Designing a minibinder against a DUF2249 domain-containing protein

Lysines, histidines and prolines crowd this site on a DUF2249 domain-containing protein from Mycobacteriales, so a binder must accommodate charges, hydrogen-bonding groups and nonpolar surfaces side by side. Here a 65-residue minibinder is mutated, and each candidate is compared with the running best. All structures and outcomes are computed predictions, not measurements.

Target: MAANELDIRQLRKPDKHPRIFAKYAALQVGESFVLVNNHDPKHLHGEFEADYPGGYDWEYLDKGPTVWRIRIGKLSDTPPPVRRGLELPLKPVESSARQEV

Starting design: GPPSVEYLRRILRRIMRRIMRRILRRAIRRRGGMSAEEIEYERLEMEDIMDNEIEIFLKWYKKNQ

Co-folded model of the target and the binder:
Amino acid sequence: MAANELDIRQLRKPDKHPRIFAKYAALQVGESFVLVNNHDPKHLHGEFEADYPGGYDWEYLDKGPTVWRIRIGKLSDTPPPVRRGLELPLKPVESSARQEV
Amino acid sequence: GPPSVEYLRRILRRIMRRIMRRILRRAIRRRGGMSAEEIEYERLEMEDIMDNEIEIFLKWYKKNQ
């Protein structure tokens, strides 16, 4: 059953990242969706590891070469880290100023 | 003897990075500018695509030695 798939092959590049993270944010703990892509999304995988260490699941269902399917699951309800940008007006600068990430 | 897969991967990555830079510059011109974050995101996405194409070729190369 392909009921909870997000196929990003047809999305314009600026729409891919927001749609993926919106889909993940809408999951309840224990739920998952399947990302369908035309290549191994290694950078995206790194973003999930940086944002949700220990809190997401990543399982290759298909490994290409032309169609890649990855099941992405939510294991914990951990909020994403503080985003880059305006740290001064809203949050203490010290933690952001020492980190270049 | 024929080059190793590891050596060929290095050469192919070098070639593809040059091609990637040309493609990225052309895309920036068409959009009328991109933020540094957008450029970096596009670059990383293109590297993922490049790696996929290289590994497809190297699997063929290994089978056809």

Target residues are labelled as such, and all others belong to the binder.

1. Problem: Say we engineer D51L/I56L into helix 2. Is the prediction a gain, a loss or no real change in binding? Solution: A loss. Neither the starting design nor this candidate can be placed reliably on the target, so contacts offer no explanation. The start remains the running best.

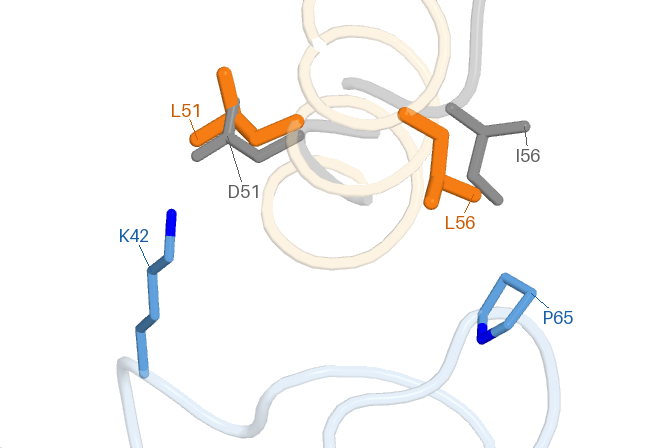
D51L/I56L near target Lys42 and Pro65, with old side chains gray, new ones orange and target residues blue. Dashes in these pictures mark polar contacts in a single prediction; only those that persist from model to model count as bonds in the text.

2. Problem: Would E37A, in helix 2, be preferred over the running best? Solution: No, neither is predicted to bind better. Trimming the acidic side chain to a methyl group leaves the binding geometry uncertain, and the mutation is dropped.

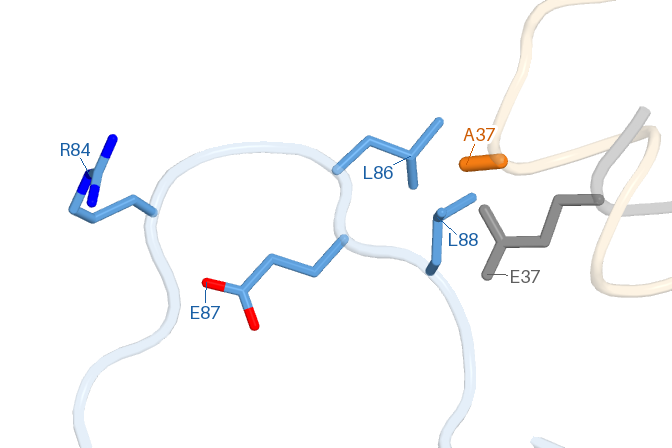
E37A with target Arg84, Leu86, Glu87 and Leu88.

3. Problem: Assuming E45D were built into helix 2, would it beat the running best? Solution: Most likely yes, by a large predicted margin. The previously uncertain complex now has a defined pose, in which Asp45 rests against target His39 and hydrogen-bonds to it. Aspartate keeps the charge but is one methylene shorter, which suggests that reach matters here. E45D is carried forward.

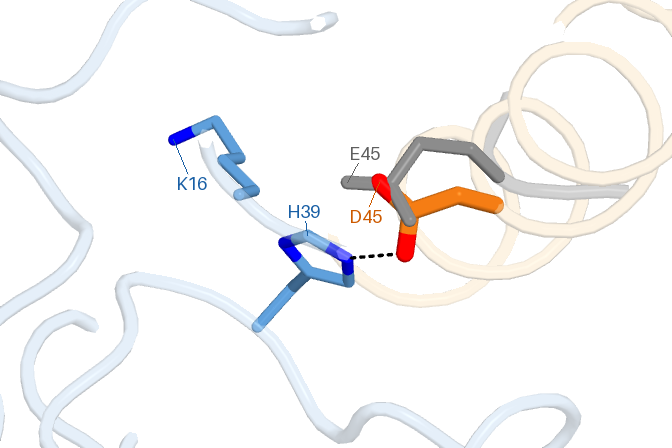
E45D with target Lys16 and His39.

4. Problem: Is E42N, in helix 2, something I'd regret ordering? Solution: No, predicted binding improves. Glu42 only grazes target Lys13 and Pro14, whereas Asn42 lies against that lysine and hydrogen-bonds to its backbone. An amide can donate a hydrogen bond where a carboxylate cannot, which may explain the gain. Glu38 also meets target Pro18, and Tyr41 reaches target Ile20. E42N is kept.

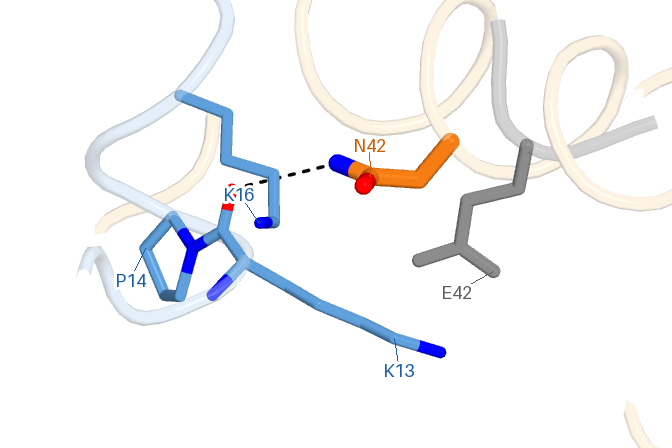
E42N with target Lys13, Pro14 and Lys16.

5. Problem: Say we put A36V into helix 2. Gain, loss or no real change? Solution: No real change is predicted. Neither side chain keeps in contact with the target, so the added bulk apparently has nothing to grip. Ala36 stays.

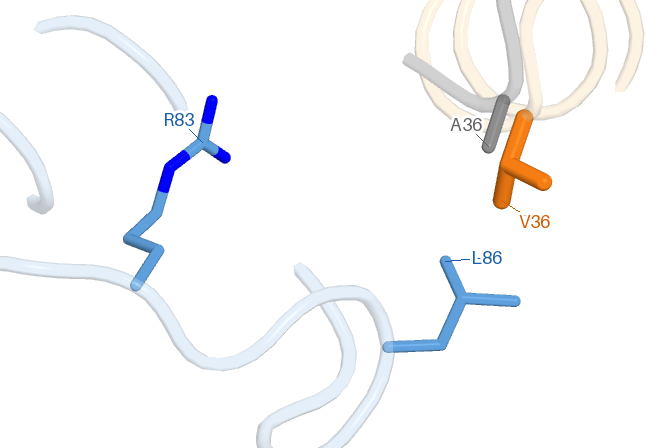
A36V with target Arg83 and Leu86.

6. Problem: Would E6Q/N42S be preferred for engaging the target? Solution: No, the running best is predicted to bind better. Position 6, in helix 1, only brushes the target either way. Ser42 loses the hold on target Lys13, the pose shifts, and Glu38 and Tyr41 lose packing. Serine may be too short, though the two mutations are not separated. Both are discarded.

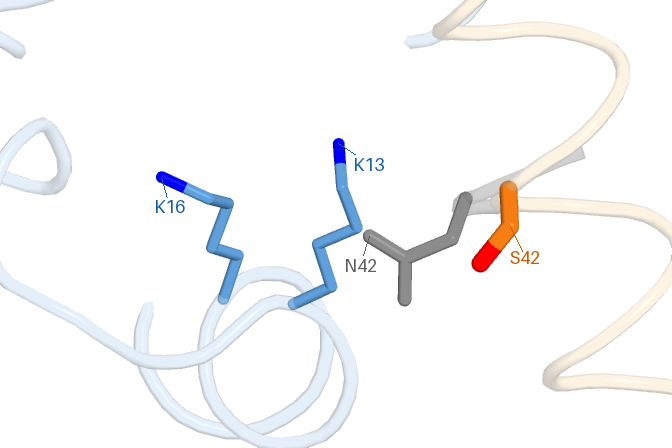
N42S with target Lys13 and Lys16.

7. Problem: If A36P/L44G were built into helix 2, would it beat the running best? Solution: Probably not; they come out about even. Position 36 stays clear of the target. Leu44 nestles against target His43 and Leu90, with its backbone hydrogen-bonded to the histidine, which Gly44 scarcely reaches. The pose shifts and Glu40 bonds to target His43, perhaps offsetting this and other lost contacts. Neither mutation is kept.

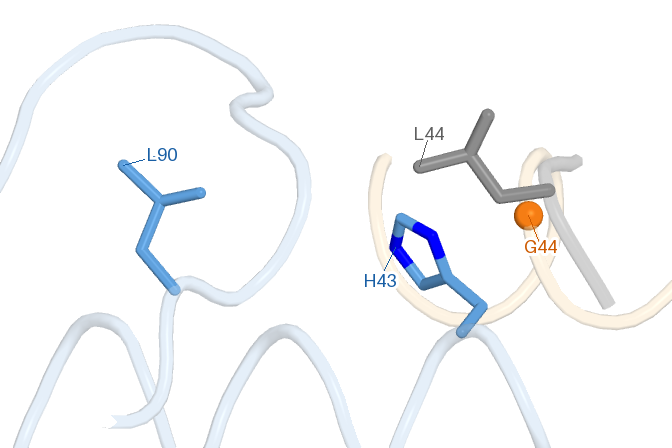
L44G with target His43 and Leu90.

8. Problem: Would I regret ordering R13H/R31E? Solution: Not really; predicted binding is about the same. In helix 1, His13 gives up a salt bridge to target Glu94 but avoids arginine's like-charge encounters with target Lys42 and Arg98. In the loop, previously unengaged position 31 gains a salt bridge to target Arg12. These effects may cancel, and the running best stands.

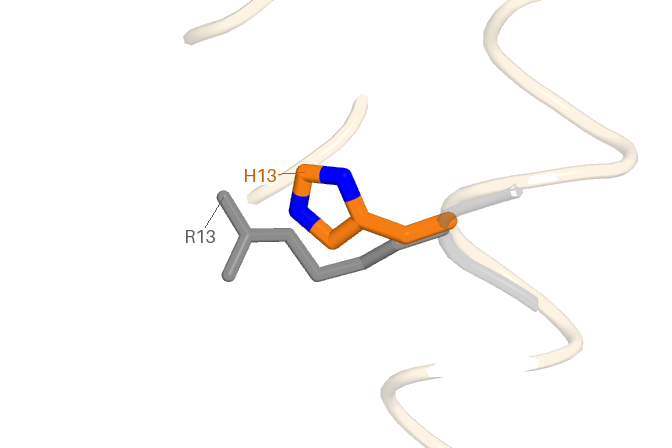
R13H, with the old binder overlaid on the new pose and no target residue near enough to draw.

9. Problem: Say we introduce M16F/N42E. Does binding gain, lose or hold steady? Solution: It is predicted to lose. Position 16, in helix 1, makes no lasting contact with either side chain. Glu42 still leans on target Lys13 but lacks the hydrogen bond to its backbone, a plausible cause that this pair cannot isolate. Neither mutation is kept.

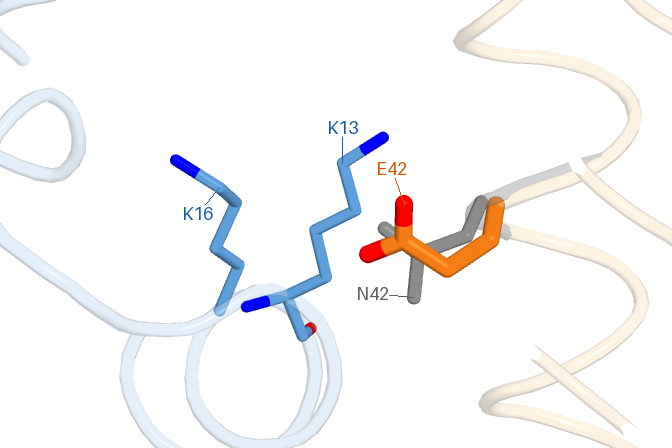
N42E with target Lys13 and Lys16.

10. Problem: Would A27M/M34L be preferred over the running best? Solution: Yes, it is predicted to bind better. In helix 1, Met27 reaches target Lys13 and Pro14, where alanine makes no stable contact. In the loop, Leu34 preserves methionine's packing against that proline. Arg31 also settles against the proline and forms a salt bridge with target Asp15, while Met46 meets target Lys13. Fuller coverage of this patch probably helps, though neither mutation can be credited alone. Both are carried forward.

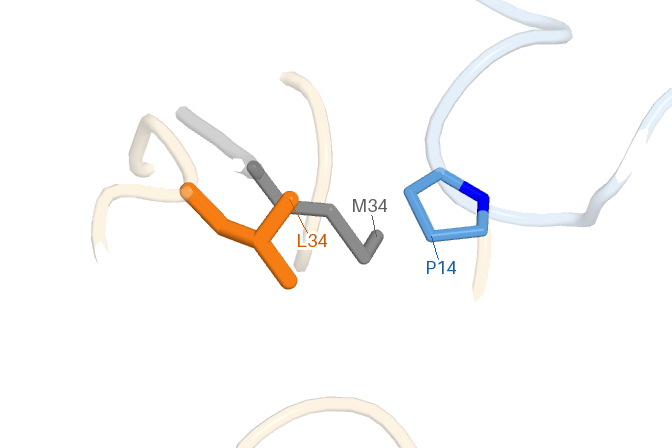
M34L with target Pro14.

11. Problem: Assuming E47S were made in helix 2, would it outdo the running best? Solution: Probably not; it is predicted to fall far short. Both side chains merely skim target His43, so local contacts do not explain the drop. The effect may be indirect: Met27 leaves target Pro14, Tyr41 leaves target Ile20, and Arg31 loses its salt bridge. Glu47 stays.

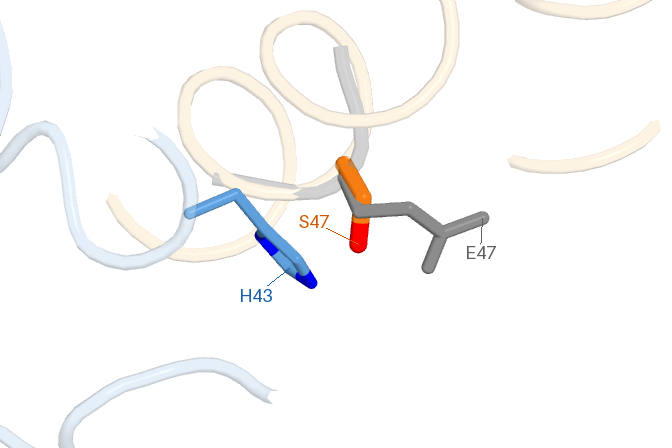
E47S with target His43.

12. Problem: Is I49D/E53N, in helix 2, an order I'd regret? Solution: Probably; predicted binding gets worse. Asp49 touches target His39 just as isoleucine does, and position 53 stays unengaged. Partly burying another carboxylate near Asp45 could be costly, but the contacts do not settle the cause. The pair is dropped.

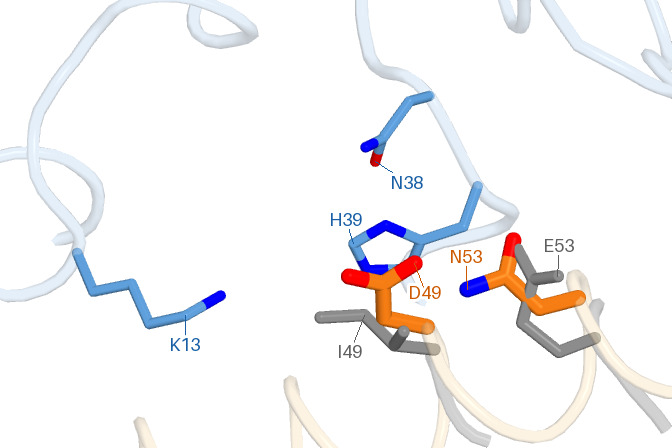
I49D/E53N with target Lys13, Asn38 and His39.

13. Problem: Say we engineer D45E into the binder. Gain, loss or no real change? Solution: A large predicted loss. Asp45 hydrogen-bonds to target His39, but with glutamate the binder no longer has a dependable placement. This mirrors candidate 3 and suggests that the intervening gains cannot make up for the longer side chain. Asp45 stays.

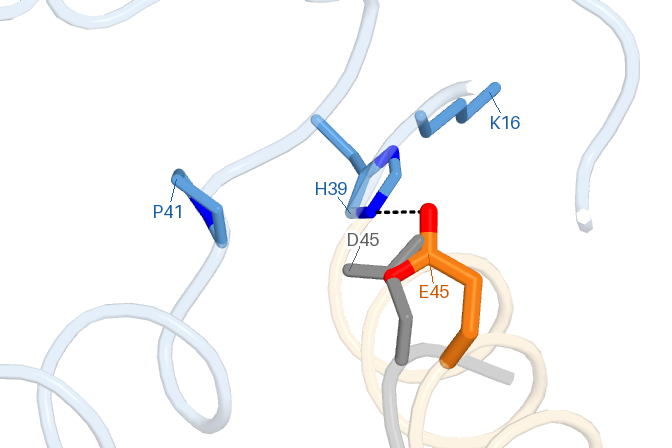
D45E with target Lys16, His39 and Pro41.

14. Problem: Would L44D be preferred for engaging the target? Solution: No, the running best is predicted to bind far better. Leu44 sits against target His43 and Leu90, whereas aspartate leaves the whole pose uncertain. Since glycine is tolerated in candidate 7, the trouble may be a charge beside nonpolar surface more than the missing leucine. Leu44 stays.

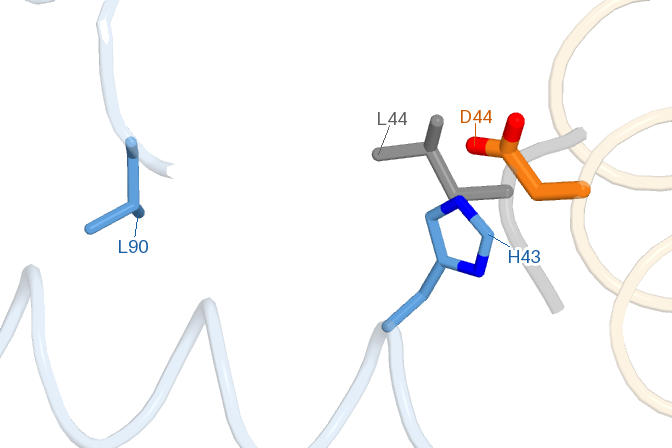
L44D with target His43 and Leu90.

15. Problem: If R31Y were built into the loop, would it beat the running best? Solution: Probably not; they are predicted to be even. Tyrosine keeps the contact with target Pro14 and trades the salt bridge to target Asp15 for packing against target Arg12. Elsewhere, new hydrogen bonds from Glu38 and Asn52 may balance losses at Tyr41 and Asn42. Arg31 stays.

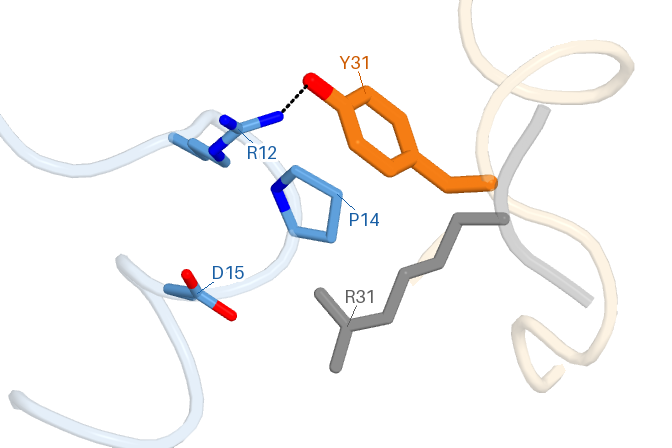
R31Y with target Arg12, Pro14 and Asp15.

16. Problem: Would I regret ordering N42E alone? Solution: Probably; predicted binding gets much worse. Glu42 still touches target Lys13 but loses the hydrogen bond to its backbone. Met27 also lets go of target Lys13 and Pro14, and Arg31 loses its salt bridge. Even beside a lysine, a neutral amide seems to fit better than a longer acid. Asn42 stays.

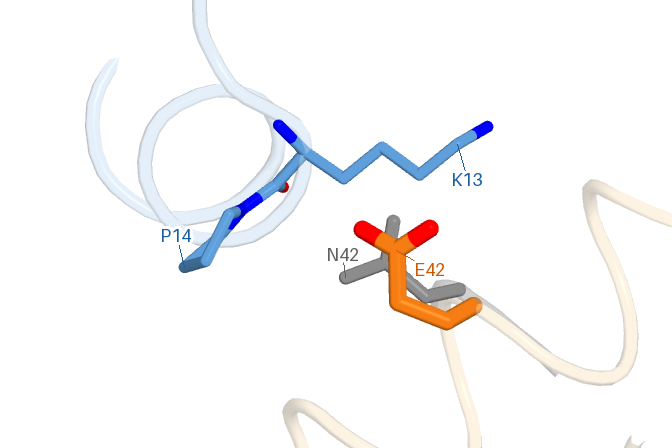
N42E with target Lys13 and Pro14.

The best design overall is candidate 10, which carries A27M/M34L/E42N/E45D. It has a confidently modelled interface and is predicted to bind far better than the start.

Final design: GPPSVEYLRRILRRIMRRIMRRILRRMIRRRGGLSAEEIEYNRLDMEDIMDNEIEIFLKWYKKNQ

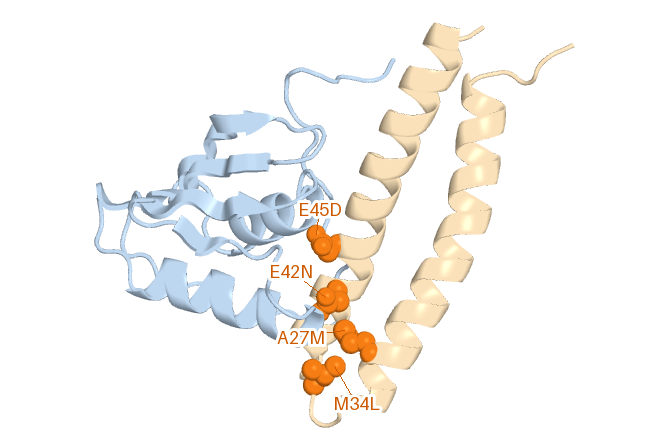
The final complex, with the target pale blue, the binder pale orange and side chains that differ from the start as orange spheres.

The predictions favor an interface carried by helix 2, with precisely sized polar side chains: aspartate at 45 for target His39, and asparagine at 42 for the backbone of target Lys13. Nonpolar Leu44 covers target His43 and Leu90, and Ile49 flanks target His39. Although never varied, aromatic Tyr41 lies among target Lys16, His17, Ile20 and Leu44, and Asp48 hydrogen-bonds to target Lys42 and His43. Asp51 adds a salt bridge to target Lys42. Beyond this helix, the predictions favor hydrophobic Met27 and Leu34 together around target Pro14, with arginine or tyrosine at 31.

They disfavor glutamate at 42 or 45, aspartate at 44 and serine at 47. Serine at 42 and aspartate at 49 are also suspect, though tested only alongside other mutations. Despite the site's many lysines, negative charge appears useful only where its position and reach suit the target.